Client: The target is a bacterial VapC family toxin from a type II toxin-antitoxin system.

Target sequence: MEKVLIDSDILIYIGNNDRSIIELVKKLEERNQLSISIITEMEMLVGCRNKQEFQKLDKFLRRFNVVALNEYISEIAKDLVKKYYLSHGLEIPDALIASTAIHWKIPLLTKNKKDFKFIQNLELIEF

Starting nanobody, numbered sequentially: QVQLQESGGGLVQAGGSLRLSCKASGITVSSYGMTWYRQAPGKERELVALINTDGNTNTVDSVKGRFTISRDNVQNTVYLEMNNLKPEDTAVYYCNAIDLFTLEDYWGQGTQVTVSS

Co-folded model of the target and the binder:
Amino acid sequence: MEKVLIDSDILIYIGNNDRSIIELVKKLEERNQLSISIITEMEMLVGCRNKQEFQKLDKFLRRFNVVALNEYISEIAKDLVKKYYLSHGLEIPDALIASTAIHWKIPLLTKNKKDFKFIQNLELIEF
Amino acid sequence: QVQLQESGGGLVQAGGSLRLSCKASGITVSSYGMTWYRQAPGKERELVALINTDGNTNTVDSVKGRFTISRDNVQNTVYLEMNNLKPEDTAVYYCNAIDLFTLEDYWGQGTQVTVSS
């Protein structure tokens, strides 16, 4: 089964009942294991305002395979920041998400393709 | 078992108004992503309006300002208020509920809206 890495913005669109994104994700899940970076998991968790929101989000996130960081991902992310911060404003969370996708050769699903499309060796899912 | 029952459709003249209802059983509408779709003859089903679990709403541009989605948690019902109706609004209108945790969804059987010129 192939893998797809899901960016934080996709999860937010799902939570807002965006039907085009929901249908895309359901279609991808038919042939792929849906994954999120541990960075994405943490970004979603720090968005919670109370324990009830945390518990609902935790239950939702269990459907995804969480991909941890490792030393190689950290080095790739550092190199991406060096290469793309001044030219494209690449932020640290996006660098870590992109480096996770690059390291494991997993395509990234994101609505904000402009934030990632300049990154070499990163495959984005067309939709 | 989950059941969605649409009602409130009918024949109306252009410029008129209708309120569609979607009564749910087997789910709580405030816990689901609720959406109205429509399908005109020979066309694909298209999204009209949605309401998420926190109550925020969105409508497509073609009906913005004319249609309003809302819900009543006591009656377990979702509404579509349709004002200033036009002949191009003629379609079967469908209610959809989706569990935003599992992404499993359910459909009603639809209600016909016909707008005469």

Consultant: Every structure and binding effect described here is predicted rather than measured.

Client: What does L50Q/D105Y do to the nanobody?

Consultant: Predicted binding is reduced. In CDR2, L50 rests against target N17, while D105 in CDR3 forms salt bridges with target R19 and K26. The mutant cannot be placed reliably. Losing the negative charge is a plausible cause, but the swaps are not separated.

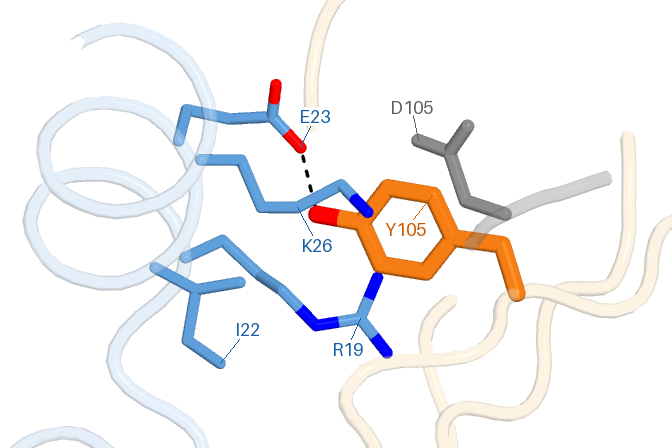
D105Y beside target R19, E23 and K26, with the old side chain gray, the new one orange and target residues blue. These views use one predicted model apiece and draw its polar contacts as dashes; the discussion ignores those that don't recur across predictions.

Client: And L50S/L100R?

Consultant: This mutant is a far poorer predicted binder, with no dependable pose. Both leucines originally meet target N17, and L100 in CDR3 also covers target G15. Either swap could disturb that packing, and arginine adds positive charge to an already basic site.

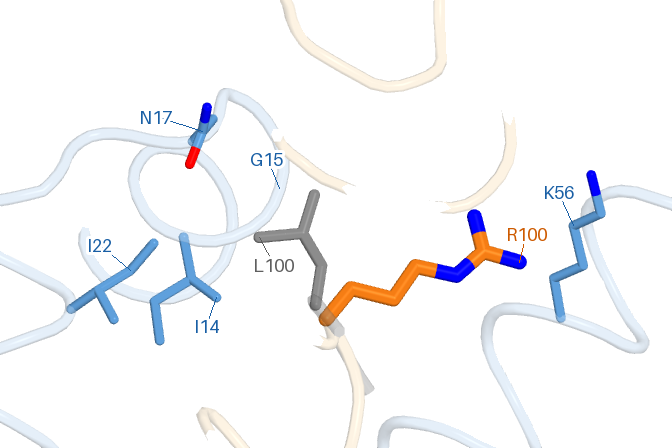
L100R laid onto the earlier pose, near target I14, G15, N17 and K56.

Client: What about L100E alone?

Consultant: It is predicted to impair binding severely. Leucine's fit against target G15 and N17 gives way to an uncertain placement. Although the wider site is basic, this patch seems to prefer a nonpolar group to a carboxylate, which is costly to remove from water.

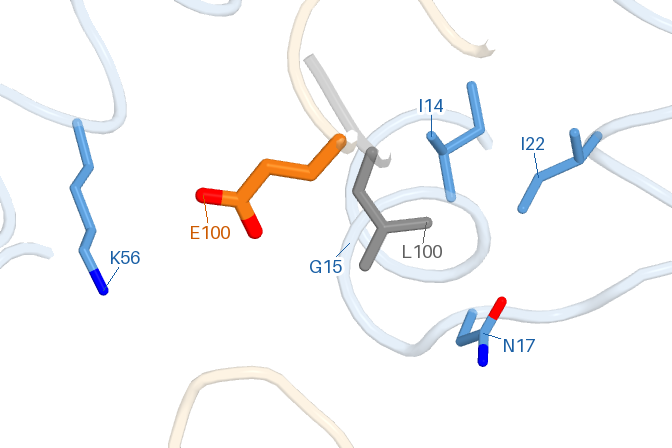
L100E near target I14, G15, N17 and I22.

Client: How does G33L/D105K fare?

Consultant: Predicted binding falls sharply, and the new contacts are unclear. Lysine would put a positive charge where aspartate pairs with target R19 and K26. In CDR1, leucine adds bulk where glycine just grazes target N17. Repulsion, crowding or both could be responsible.

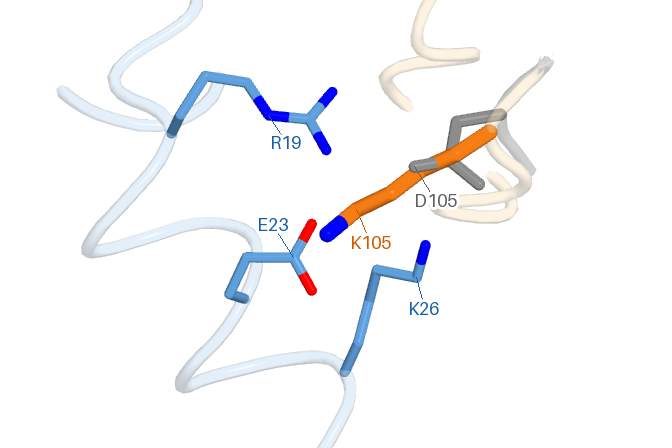
D105K overlaid on the earlier pose, with target R19, E23 and K26.

Client: What happens with L103Y in CDR3?

Consultant: It is expected to hurt badly. L103 lies against target K26 and R63, and makes a backbone hydrogen bond to K26. No trustworthy pose emerges with tyrosine, whose rigid ring may fit poorly against those long side chains.

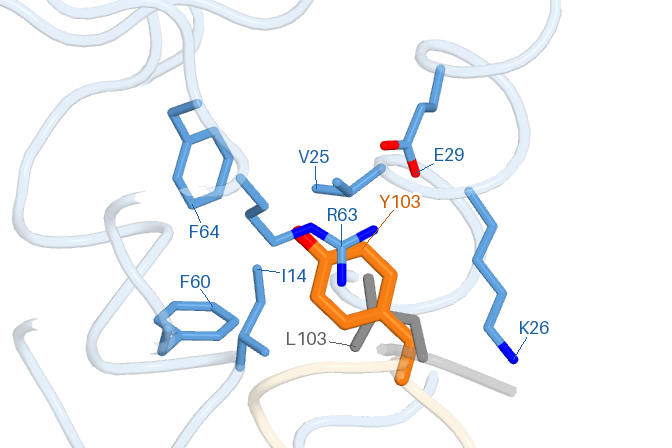
L103Y among target K26, F60, R63 and F64.

Client: And F101Y/D105E, both in CDR3?

Consultant: Predicted binding is improved, making this the baseline. Y101 keeps the packing against target K56 and F60 but loses a backbone hydrogen bond to target R63. E105 retains the salt bridges to target R19 and K26, still near the target's like-charged E23. Glutamate's longer reach might suit, but the contacts do not explain the gain.

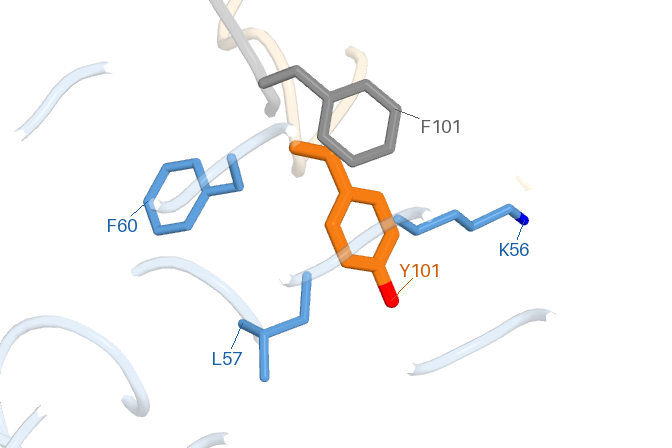
F101Y beside target K56, L57 and F60.

Client: From there, what does T35S/L103D do?

Consultant: It greatly diminishes predicted binding and leaves the pose unresolved. In the baseline, T35 of CDR1 hydrogen-bonds to target N17. Serine keeps a hydroxyl, whereas aspartate gives up leucine's nonpolar surface beside target K26 and R63. An opposite charge may be no substitute for packing, though either swap could be at fault.

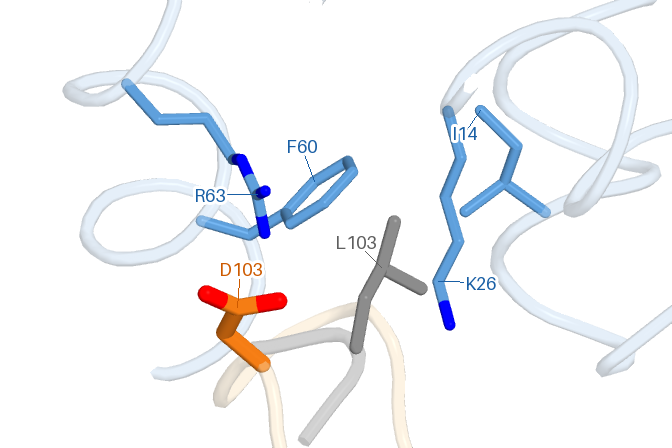
L103D near target K26, F60 and R63.

Client: What about N58K in CDR2?

Consultant: Predicted binding is essentially unchanged, so the baseline keeps N58. Asparagine has no consistent target contact, and lysine only brushes target D18, with no salt bridge despite their opposite charges.

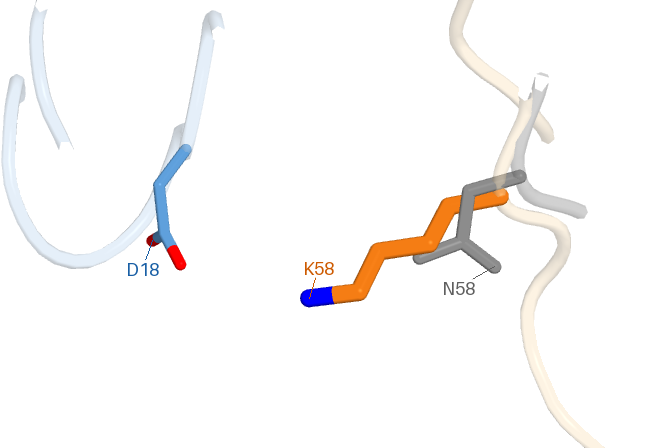
N58K beside target D18.

Client: And L50G?

Consultant: This is a better predicted binder and becomes the baseline. By now L50 only skims target N17 and R19. Glycine stays lightly in touch with N17, and the neighboring binder residue I51 regains the backbone hydrogen bond to N17 it has in the starting design. Removing the side chain may let that backbone settle closer.

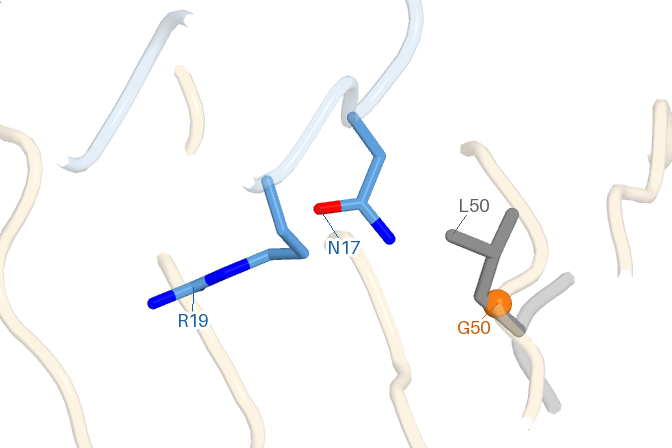
L50G with target N17 and R19.

Client: How does N58K/Y101I compare?

Consultant: The pair is predicted to boost binding, and both swaps join the baseline. I101 keeps tyrosine's contacts with target K56 and F60 and adds K59, perhaps because its branched chain suits the lysines' hydrocarbon stems. Binder position 58 trades faint contact with target N16 and N17 for faint contact with D18. The neutral result for N58K alone points toward isoleucine, although that comparison predates L50G.

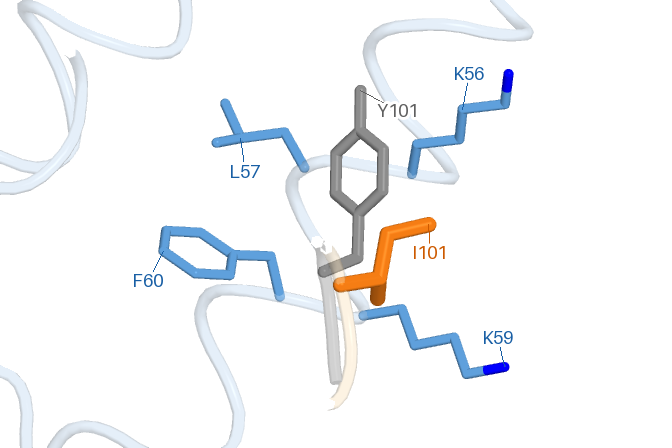
Y101I beside target K56, K59 and F60.

Client: What comes of G33V/G50I?

Consultant: Predicted binding is much reduced. V33 grazes target N17 as glycine does, and I50 finds no stable partner. The binder also loses I51's backbone bond to target N17 and N52's packing against target N16, suggesting that added bulk at either position displaces CDR2.

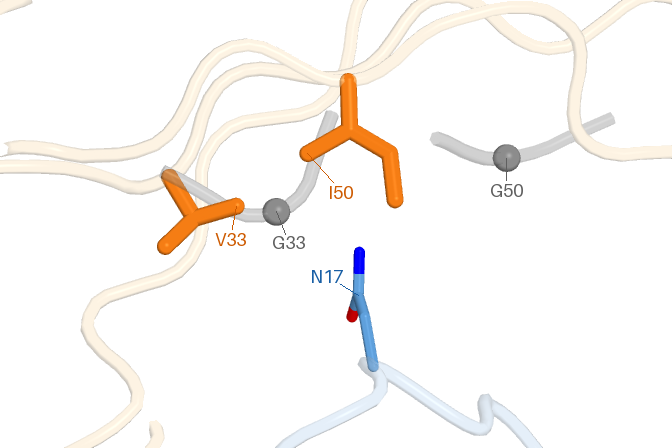
G33V/G50I around target N17.

Client: And K58R?

Consultant: It is expected to hurt. Arginine keeps the charge and the glancing contact with target D18, and also brushes target N17. Such small contact changes offer no clear explanation.

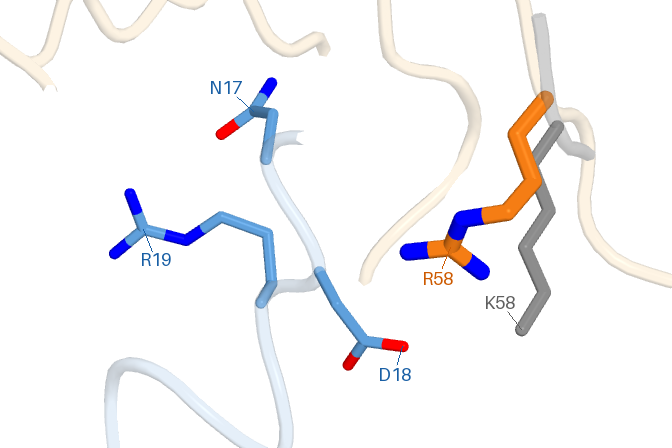
K58R near target N17, D18 and R19.

Client: What about G33R/I51D?

Consultant: The mutant is a much poorer predicted binder, and its placement is uncertain. Both positions adjoin target N17 in the baseline, with I51 bonding to it through the backbone. Arginine may crowd that spot, or aspartate may unsettle a position that usually faces the nanobody's core.

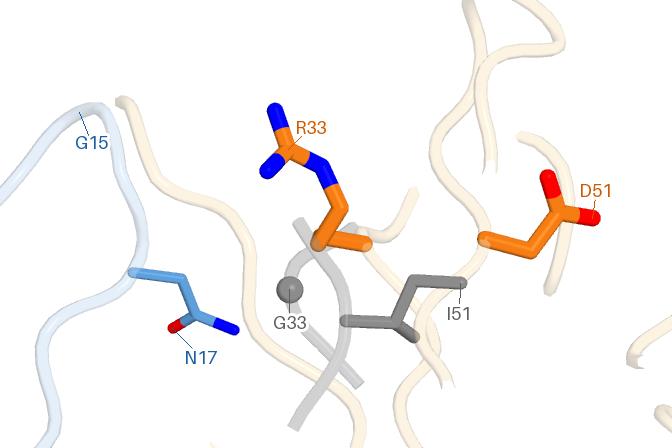
G33R/I51D near target G15 and N17.

Client: How does M34R/L100Y do?

Consultant: Predicted binding drops steeply. In CDR1, position 34 goes from grazing target N17 to a backbone hydrogen bond with it. Y100 keeps leucine's contact with N17 and adds target I14. Binder N52 and I101 gain hydrogen bonds to target N16 and R63, respectively, but I101 comes off target F60. That lost hydrophobic packing may outweigh the gains, though neither swap is isolated.

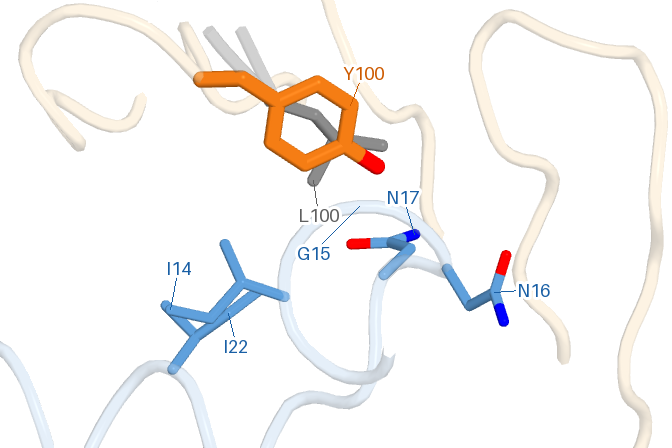
L100Y among target I14, G15, N16 and N17.

Client: And I101Y/E105D?

Consultant: Together they are predicted to impair binding greatly. Y101 keeps target K56 and F60, exchanges K59 for L57, and adds a backbone bond to R63. D105 preserves the salt bridges. Elsewhere, binder L100 gains target G15, while framework L47 loses target R19. The interface seems to shift, but these contacts do not account for so large a loss.

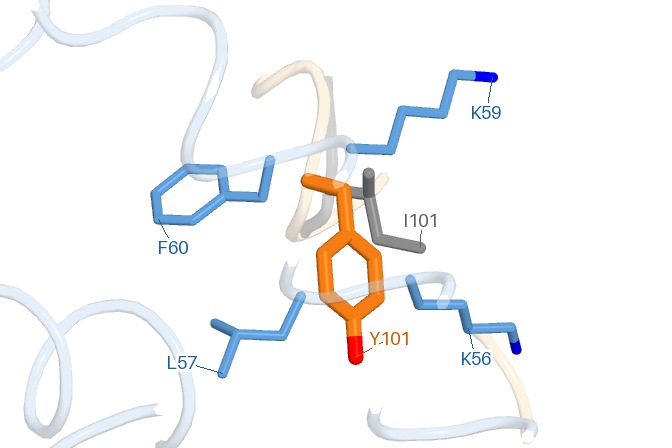
I101Y beside target K56, L57, K59 and F60.

Client: What does L100V do?

Consultant: It diminishes predicted binding. Valine sits against target G15 instead of N17, while binder M34 gains a backbone bond to N17. Being nonpolar appears insufficient here, and leucine's length and shape probably matter too.

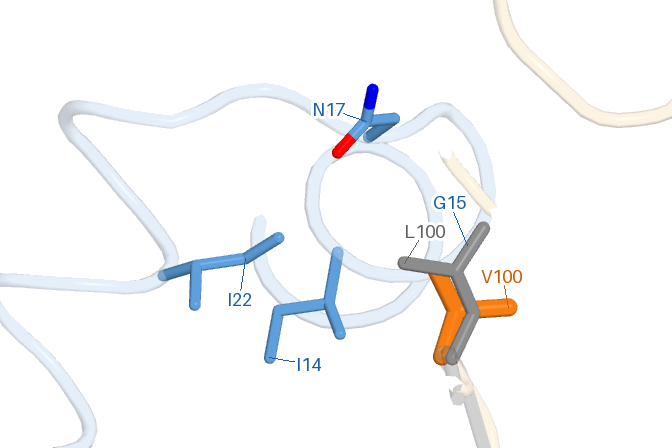
L100V near target G15, N17 and I22.

Client: And N52D/L100N?

Consultant: This mutant is expected to hurt binding substantially. D52 in CDR2 still meets target N16, but N100 loses leucine's packing against target N17 and merely skims I14, G15 and F60. Binder I101 loses target K56, while M34 and T35 gain hydrogen bonds to target N17 and R19, respectively. Looser CDR3 packing is a plausible cause, though the new charge may contribute.

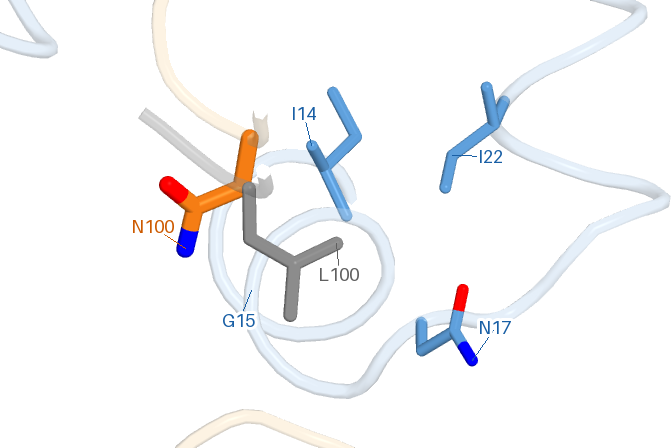
L100N near target I14, G15 and N17.

Client: Which design is best overall?

Consultant: The baseline carrying L50G/N58K/F101I/D105E, a far better predicted binder than the start, with a confidently modelled interface.

Its sequence: QVQLQESGGGLVQAGGSLRLSCKASGITVSSYGMTWYRQAPGKERELVAGINTDGNTKTVDSVKGRFTISRDNVQNTVYLEMNNLKPEDTAVYYCNAIDLITLEEYWGQGTQVTVSS

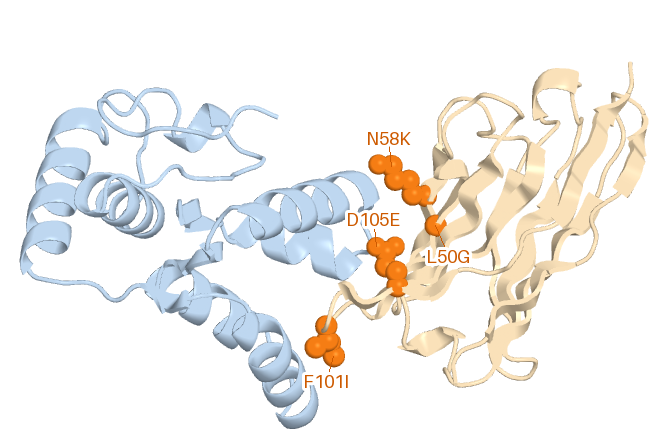
The final complex, with the target pale blue, the binder pale orange and side chains that differ from the start as orange spheres.

Client: So what does this target want from a binder?

Consultant: The predictions favor a CDR3 that lays aliphatic side chains across the target: I98 on target I22, L100 on N17, I101 on K56, K59 and F60, and L103 on R63. Binder T102 and L103 add backbone bonds to target R63 and K26. An acid at binder position 105, glutamate in the best design, pairs with target R19 and K26, while framework Y37 and L47 also hold R19.

Around target N16 and N17, they favor a close approach, with glycines at binder positions 33 and 50, hydrogen bonds from T35 and the I51 backbone, and packing from N52.

Single swaps argue against glutamate or valine at binder position 100, tyrosine at 103 and arginine at 58. Paired swaps warn, less conclusively, against bulk at 33 and 50, polar or aromatic replacements for L100, an acid at 103 and giving up the negative charge at 105.